Side-chain swaps in a nanobody against a Bacillus cupin protein

The target is a cupin domain-containing protein from Bacillus, possibly a single domain of it: MIEDDGNYMTCPFIPFDNETKFEVYKMEIKSGGVHKSNPHYKGVKEYVFVSTGNIEIEIEDKVYRASSGEAVVFPGDVYHTYKNIGETTVSTFILFFYPNR

The starting binder is a nanobody of 117 residues: EVQLVESGGGLVQTGGSLRLSCTASGSISSFDFMGWYRQVPGTQYELVAGIFNGGSILYEDSVKGRFTISRDNAKNTLYLQMNSLKPEDTGMYYCAGLSLEEVKFSWGQGTQVTVSS

The two are predicted to dock like this:
């Protein structure tokens, strides 16, 4: 379990598989939490599946929002920021797909 | 959206066996990963067993040799054969399926497994 500033945590959920080339983490962000993520490895695609709550994702100069049952797919090799501007903890699954591994 | 429905849970004595089934409302061959997770209330979900579309299989260390995951694509069903059950295996068991193409991570409602001493 990895925490950043006490309002953000992740833990492994599906370990990396060499054939399908993805791994999954569970991510939770408390109300008001903000987590800035550095670019991941070149070519990585990131899928954020929202289980409960609401999340705001800033990708470069654009902002995307997703609620429970929705997902956002974006290039994970650029700077991106997760925000929880809601009043409850957001719970998500983050999938990293590594097409070049 | 593919729906997943678990069945086969129940109460069993230590050393007993149960077979869980997870029936999908659509084709399971479209999932890149299917797995069984378990949870005791107030705890995190624990991966019990998983199977990737390419055939790779994962087991949590504590269930290796006792549990067997399998799937029947023609019946759109994922199975978990649980042998030599222990009280520590007690929990709510969930079936999950992940599709990258459809951008869906589907979960069932869960089936309770209770192993008595």
């Amino acid at each position: 379990m990895i925490e950043d500033d006490g309002n953000y945590m992740t833990c492994p959920f599906i370990p990396f598989d060499n054939e399908t080339k993805f791994e999954v983490y569970k991510m939770e962000i408390k109300s008001g939490g903000v987590h800035k993520s550095n670019p991941h490895y070149k070519g990585v695609k990131e899928y954020v599946f929202v289980s409960t709550g609401n999340i705001e994702i800033e990708i470069e100069d654009k902002v995307y929002r997703a609620s429970s049952g929705e997902a956002v797919v974006f290039p994970g090799d650029v700077y991106h920021t997760y925000k929880n501007i809601g009043e409850t903890t957001v719970s998500t699954f983050i999938l990293f797909f590594y097409p070049n591994r | 959206e593919v729906q997943l429905v678990e069945s086969g849970g129940g109460l069993v004595q230590t050393g007993g066996s149960l077979r869980l089934s997870c029936t999908a409302s659509g084709s399971i061959s479209s999932f890149d990963f299917m797995g069984w997770y378990r949870q005791v209330p107030g705890t995190q979900y624990e991966l019990v067993a998983g199977i990737f579309n390419g055939g790779s299989i994962l087991y949590e260390d504590s269930v290796k040799g006792r549990f067997t995951i399998s799937r029947d694509n023609a019946k759109n069903t994922l199975y978990l054969q649980m042998n030599s059950l222990k009280p520590e295996d007690t929990g709510m068991y969930y079936c999950a399926g992940l599709s990258l193409e459809e951008v869906k991570f589907s979960w069932g409602q869960g089936t309770q497994v209770t192993v008595s001493s």

The site is a largely hydrophobic stretch of the target's strands, including Phe13, Ile14, Phe22, Tyr47, Phe49, Val73, Phe93, Leu95 and Phe97. Beside it, a more polar loop carries Pro15, Asp17, Glu19 and Thr20. Of the nanobody's three binding loops, CDR1 rests on target Ile14 and Phe22, CDR2 meets the polar loop, and CDR3 lies across the strands. In the nanobody's framework, Tyr37 hydrogen bonds to the backbone of target Phe13.

Residues are numbered sequentially along each chain, without an antibody scheme. Every structure and every verdict on binding here comes from computation rather than measurement. Each trial makes swaps in the current lead, the best binder design so far.

Trial 1 combines p.Phe52Leu in CDR2 with p.Leu98Phe and p.Leu100Ile in CDR3, and is predicted to bind much more weakly. All three original residues touch target Phe22, and both leucines also reach target Leu95. The replacements are still hydrophobic, so shape may be the problem, but the variant cannot be placed reliably and no single swap can be blamed.

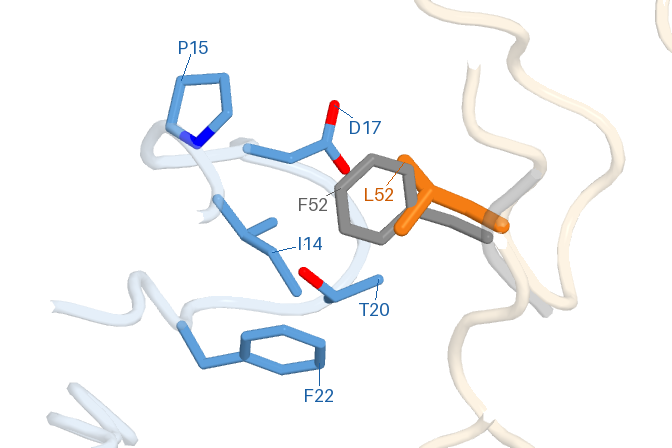
The p.Phe52Leu swap near target Ile14, Asp17 and Phe22, with the old side chain gray, the new one orange and target residues blue. Each close-up shows one of several predicted models, with close polar atoms joined by dashes; only those that persist from model to model count as bonds in the text.

Trial 2 makes p.Phe52Lys alone, and computed binding goes down sharply. The phenylalanine lies against target Ile14, Asp17, Thr20 and Phe22. Lysine keeps most of that packing, forms a salt bridge with Asp17, and hydrogen bonds to Thr20 and the target backbone, while binder Tyr37 loses its backbone bond. The new polar contacts may not repay the cost of partly burying a charge.

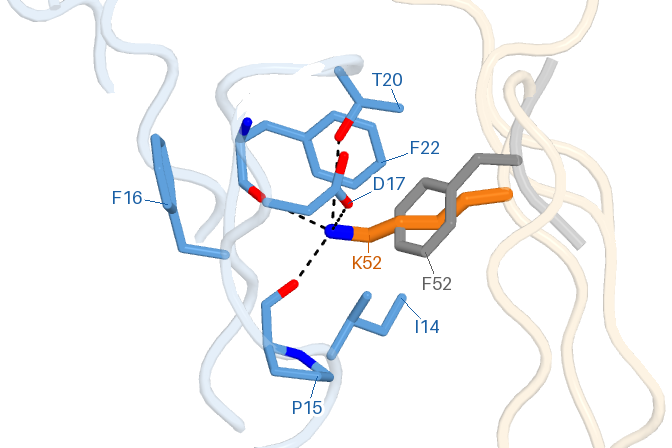
The p.Phe52Lys swap among target Ile14, Pro15, Asp17, Thr20 and Phe22.

Trial 3 brings together p.Ser56Lys, p.Leu98Trp and p.Val103Leu, with a strongly negative predicted effect. In the current lead, Ser56 of CDR2 hydrogen bonds to target Asp17, while Leu98 and Val103 of CDR3 share target Phe49. Enlarging both could crowd that surface, though there is no dependable model of the new complex to check.

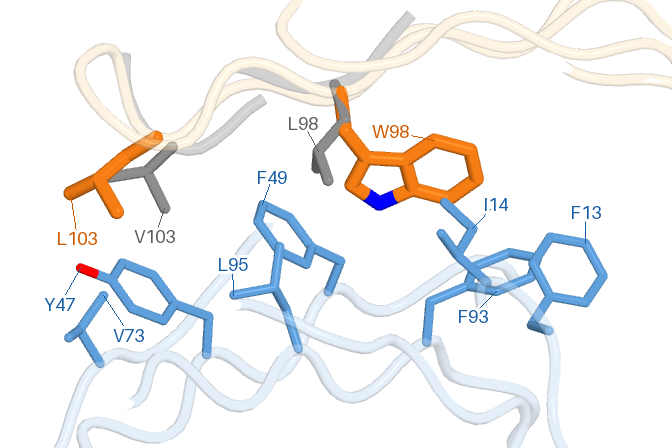
The p.Leu98Trp and p.Val103Leu swaps beside target Tyr47, Phe49, Val73 and Leu95.

Trial 4, with p.Phe52Tyr, p.Leu100Lys and p.Phe105Tyr, is a far poorer predicted binder. In CDR3, Leu100 normally sits against target Phe22, Tyr47 and Leu95, and Phe105 against target Phe13, Phe49 and Phe93. Each swap adds polarity at a mostly oily interface, a plausible cost, but the new contacts are uncertain.

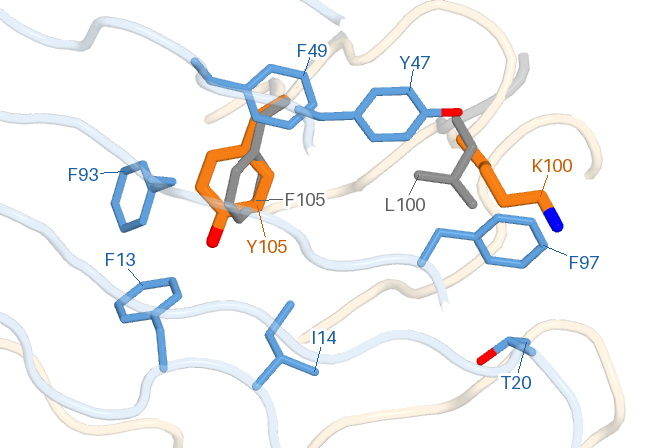
The p.Phe105Tyr and p.Leu100Lys swaps, overlaid on the earlier pose, near target Phe13, Tyr47, Phe49 and Phe93.

Trial 5 tries p.Phe52Tyr, p.Leu100Arg and p.Lys104Arg, a set predicted to be very harmful. Lys104 in CDR3 only grazes target Phe49, and arginine preserves its charge. The larger chemical change is a charge in place of binder Leu100, although its part cannot be separated from the others, and no trustworthy binding arrangement emerges.

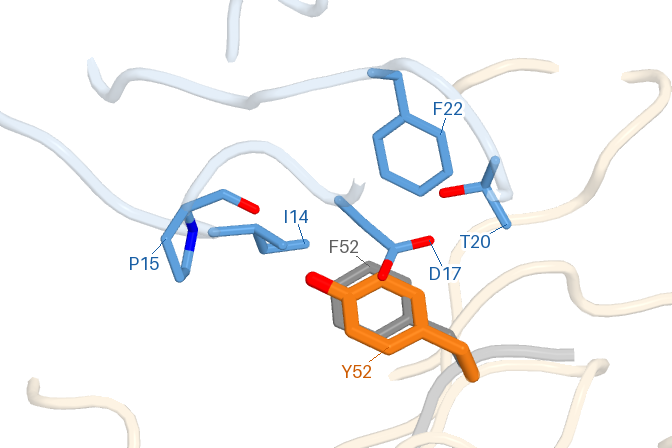
The p.Phe52Tyr swap, overlaid on the earlier pose, with target Ile14, Asp17, Thr20 and Phe22.

Trial 6 introduces p.Asp32Phe, p.Leu98Pro and p.Leu100Glu, and computed binding goes down steeply. Asp32 in CDR1 touches target Phe22, as both leucines do. Proline could distort CDR3, and glutamate is a poor match for hydrophobic strands, but these are guesses because the variant's position on the target is unresolved.

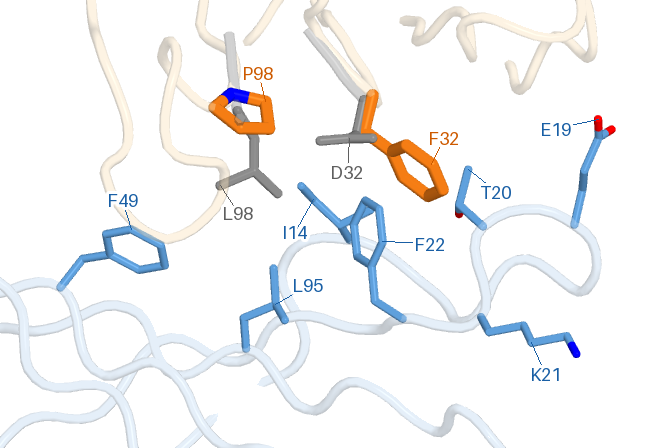
The p.Leu98Pro and p.Asp32Phe swaps, overlaid on the earlier pose, near target Phe22, Phe49 and Leu95.

Trial 7 makes p.Phe105Leu and is predicted to bind more weakly. Leucine still reaches target Phe93 but lets go of Phe13 and Phe49, and a new contact between binder Phe33 and target Phe22 does not make up the difference. A broad ring seems better able to span this aromatic cluster.

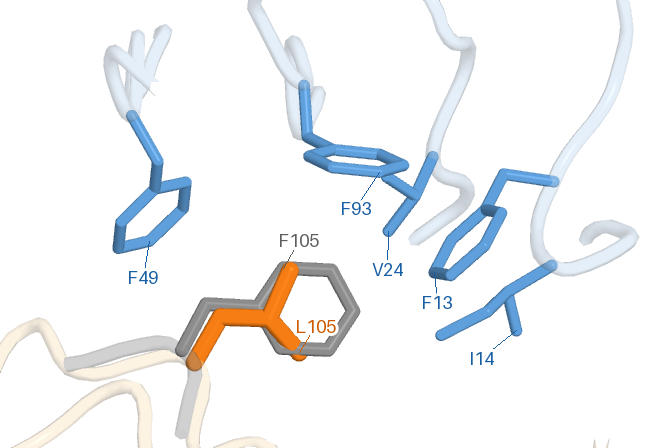
The p.Phe105Leu swap with target Phe13, Phe49 and Phe93.

Trial 8 makes p.Lys104Asn and is predicted to bind more tightly. Both side chains merely brush target Phe49, so their own contacts do not explain the gain. Binder Leu100 now also reaches target Phe97, which suggests that CDR3 settles a little differently. This variant replaces the starting design as the current lead.

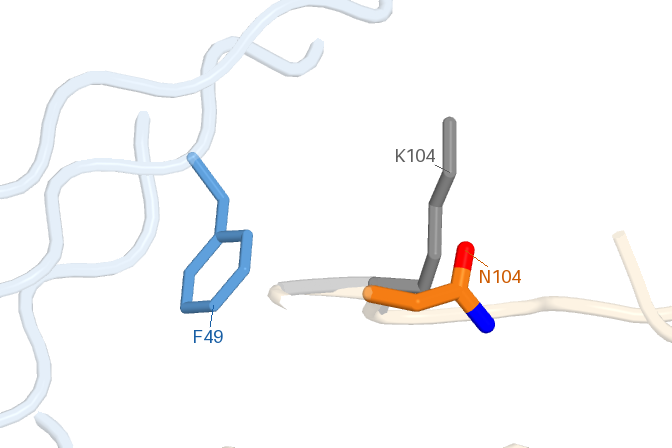
The p.Lys104Asn swap beside target Phe49.

Trial 9 tests p.Phe52Tyr by itself, and the predicted effect is negative. Tyrosine gains a hydrogen bond to the backbone of target Pro15 but gives up packing against Thr20, and binder Tyr37 loses its bond to target Phe13. In these surroundings, accommodating the hydroxyl may shift the nanobody unfavorably.

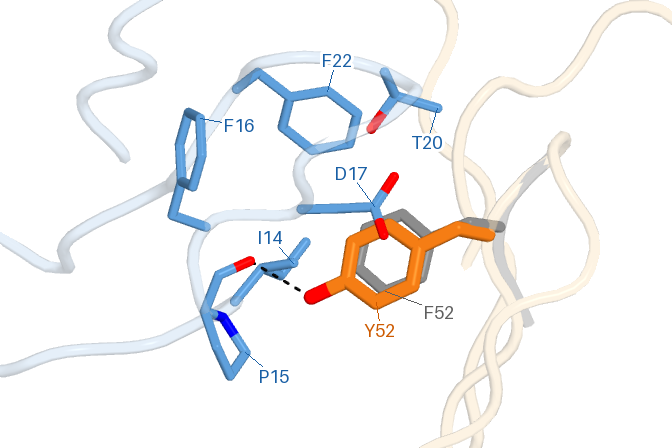
The p.Phe52Tyr swap among target Ile14, Pro15, Asp17, Thr20 and Phe22.

Trial 10, p.Val103Ala, gives a poorer predicted binder. The branched valine touches target Tyr47, Phe49 and Val73, whereas alanine reaches only Tyr47. Trimming the side chain probably leaves some of this hydrophobic patch uncovered.

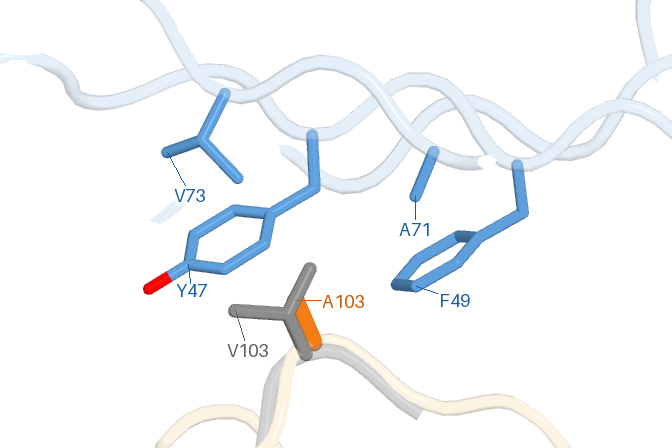
The p.Val103Ala swap facing target Tyr47, Phe49 and Val73.

Trial 11 combines p.Phe33Leu, p.Gly54His and p.Val103Ala, and is predicted to bind much more weakly. Leu33 in CDR1 keeps the contact with target Ile14. In CDR2, where glycine hardly meets the target, His54 hydrogen bonds to target Asp17 and Glu19. However, Ala103 again reaches only target Tyr47, binder Asp32 leaves target Phe22, and binder Tyr37 and Ser56 lose their hydrogen bonds. The drop exceeds that for alanine alone, so the other two swaps together appear to add a cost here.

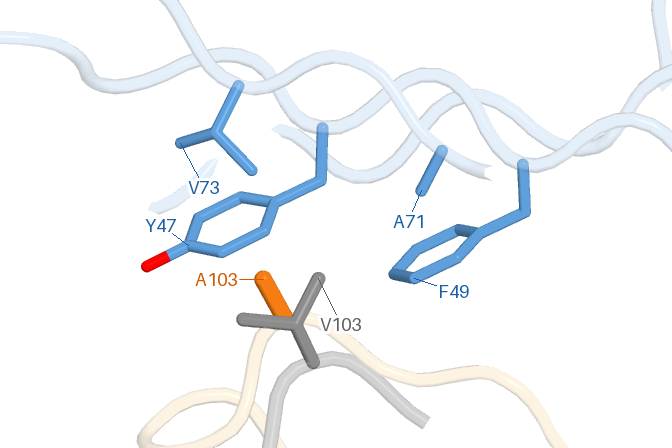
The p.Val103Ala swap with target Tyr47, Phe49, Ala71 and Val73.

Trial 12 makes p.Asn104Trp, which is predicted to be very harmful. For all its size, tryptophan only skims target Phe49, as asparagine does. Meanwhile binder Leu98 loses target Phe49, and binder Leu100 loses target Phe22. The bulky ring may disturb its CDR3 neighbors while offering little itself.

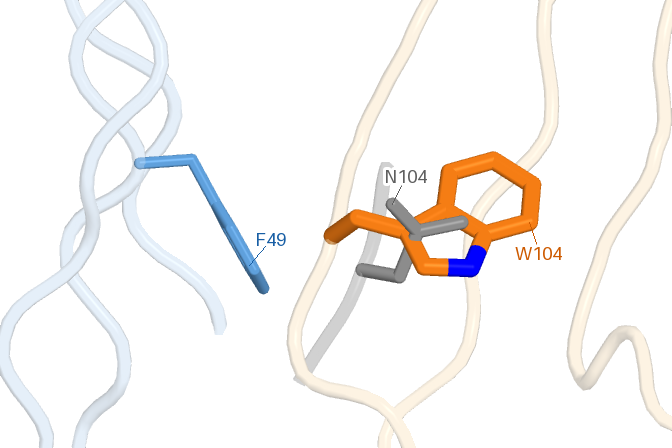
The p.Asn104Trp swap next to target Phe49.

Trial 13 tries p.Leu100Phe, and computed binding goes down sharply. The leucine fits among target Phe22, Tyr47, Leu95 and Phe97, while the phenylalanine variant has no reliable placement. Since this swap comes alone, it suggests that being hydrophobic is not enough here, and that size and shape matter too.

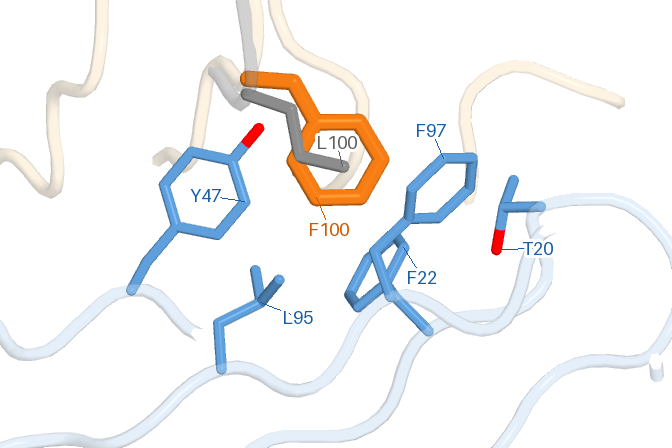
The p.Leu100Phe swap amid target Phe22, Tyr47, Leu95 and Phe97.

Trial 14, p.Phe105Met, has a strongly negative predicted effect. Like leucine before it, methionine holds target Phe93 but loses Phe13 and Phe49. Binder Leu100 also slips away from target Phe97. A flexible chain is apparently no substitute for the flat ring.

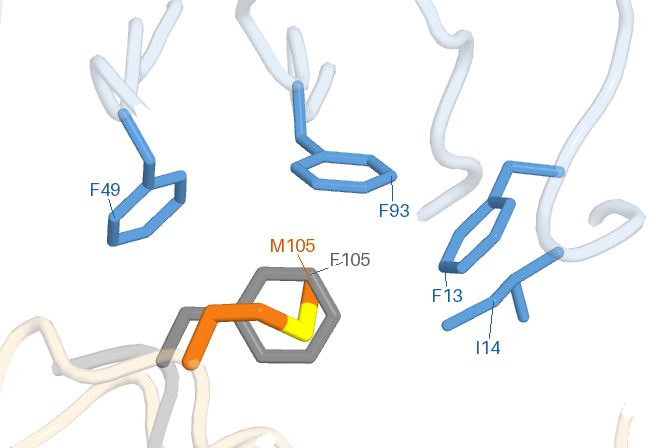
The p.Phe105Met swap near target Phe13, Phe49 and Phe93.

Trial 15 combines p.Phe33Leu, p.Phe52Tyr and p.Gly54His, and is predicted to bind more tightly. Leu33 stays on target Ile14, while Tyr52 lies against target Asp17 and Thr20, giving up Ile14 and Phe22. His54 hydrogen bonds to target Asp17 and rests on Glu19. Framework Tyr45 gains a contact with target Phe13, although binder Tyr37 and Ser56 lose their hydrogen bonds.

All three swaps enter the current lead, even though each has appeared in a poorer predicted binder. One reading is that Tyr52 and His54 suit the target's polar loop jointly, but the credit belongs to the set. The Tyr37 hydrogen bond also appears to be dispensable.

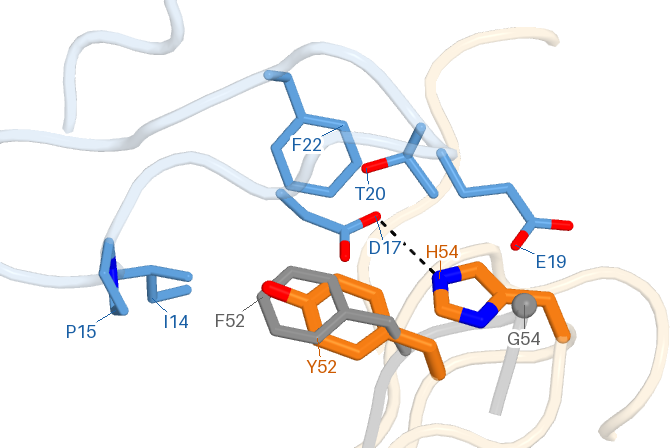
The p.Phe52Tyr and p.Gly54His swaps along target Asp17, Glu19 and Thr20.

Trial 16 restores the original lysine with p.Asn104Lys and is predicted to be harmless, leaving computed binding about the same. Neither residue does more than graze target Phe49. Asparagine's earlier advantage seems to depend on the rest of the sequence. The current lead stays as it is, with Asn104.

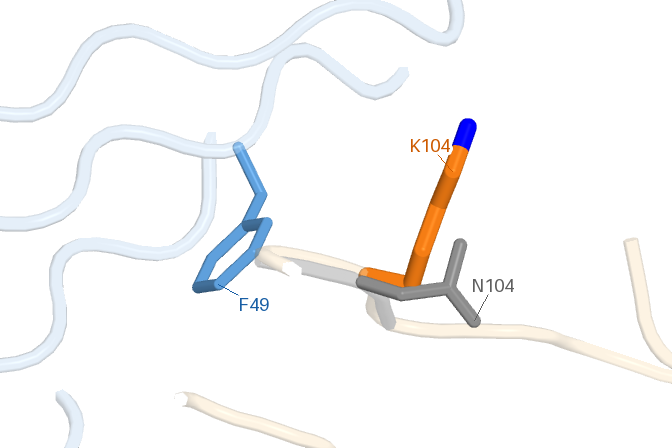
The p.Asn104Lys swap beside target Phe49.

Trial 17 makes p.Leu100Ser and yields a far poorer predicted binder. A small polar serine probably cannot fill leucine's place among target Phe22, Tyr47, Leu95 and Phe97, though the modelled complex is too uncertain to show what it does instead.

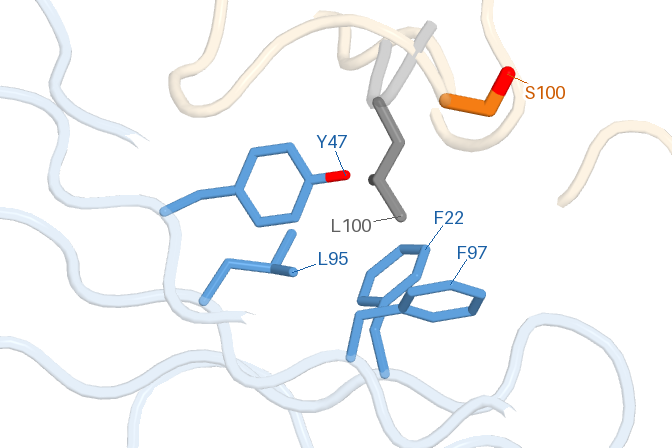
The p.Leu100Ser swap, overlaid on the earlier pose, with target Phe22, Tyr47, Leu95 and Phe97.

Trial 18 joins p.Ser56Lys, p.Leu98Ile and p.Asn104Lys, and computed binding goes up. Ser56 has no stable partner in the current lead, whereas Lys56 forms a salt bridge with target Asp17. Ile98 keeps target Leu95 but loses Phe22 and Phe49, and Lys104 remains at the fringe. The salt bridge is a plausible source of the gain, but the swaps at 56 and 98 are never tested alone. All three are kept.

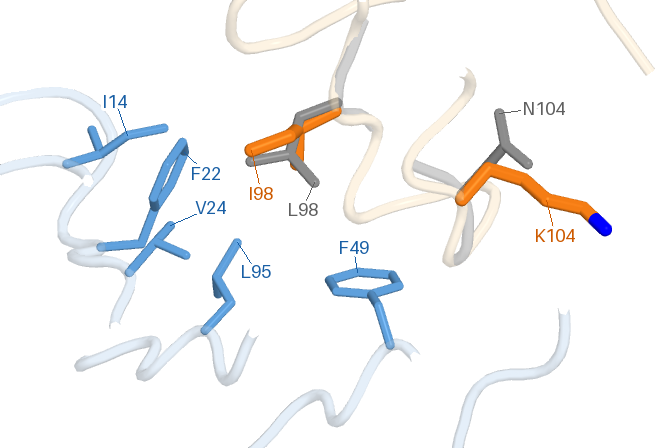
The p.Leu98Ile and p.Asn104Lys swaps near target Phe22, Phe49 and Leu95.

The design from trial 18 is the best overall: EVQLVESGGGLVQTGGSLRLSCTASGSISSFDLMGWYRQVPGTQYELVAGIYNHGKILYEDSVKGRFTISRDNAKNTLYLQMNSLKPEDTGMYYCAGISLEEVKFSWGQGTQVTVSS

It carries p.Phe33Leu, p.Phe52Tyr, p.Gly54His, p.Ser56Lys and p.Leu98Ile, with position 104 back at lysine. Its interface is modelled with confidence, and it is predicted to bind much more tightly than the starting nanobody.

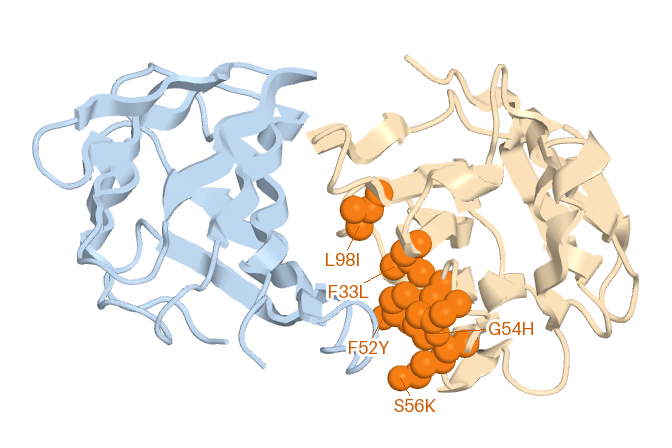
The whole final complex, with the target pale blue, the binder pale orange and side chains that differ from the start as orange spheres.

Against this target, the predictions favor closely fitted hydrophobic side chains over the strands. In CDR3, that means leucine at 100 among target Phe22, Tyr47, Leu95 and Phe97, valine at 103 against target Tyr47 and Val73, and phenylalanine at 105 across target Phe13, Phe49 and Phe93. Leucine or isoleucine at binder position 98, a hydrophobic residue at 33 and the framework aromatics complete this surface. At the target's acidic loop, they favor hydrogen bonding and positive charge from CDR2, with Tyr52, His54 and Lys56 gathered around target Asp17. Those gains come only in combinations, and Tyr52 alone is predicted to be harmful.

The predictions argue against lysine at binder position 52, replacing Leu100 with phenylalanine or a polar residue, shrinking Val103, and removing the ring at 105. They also disfavor tryptophan at 104, where a side chain that scarcely meets the target may still unsettle the neighbors that carry the interface.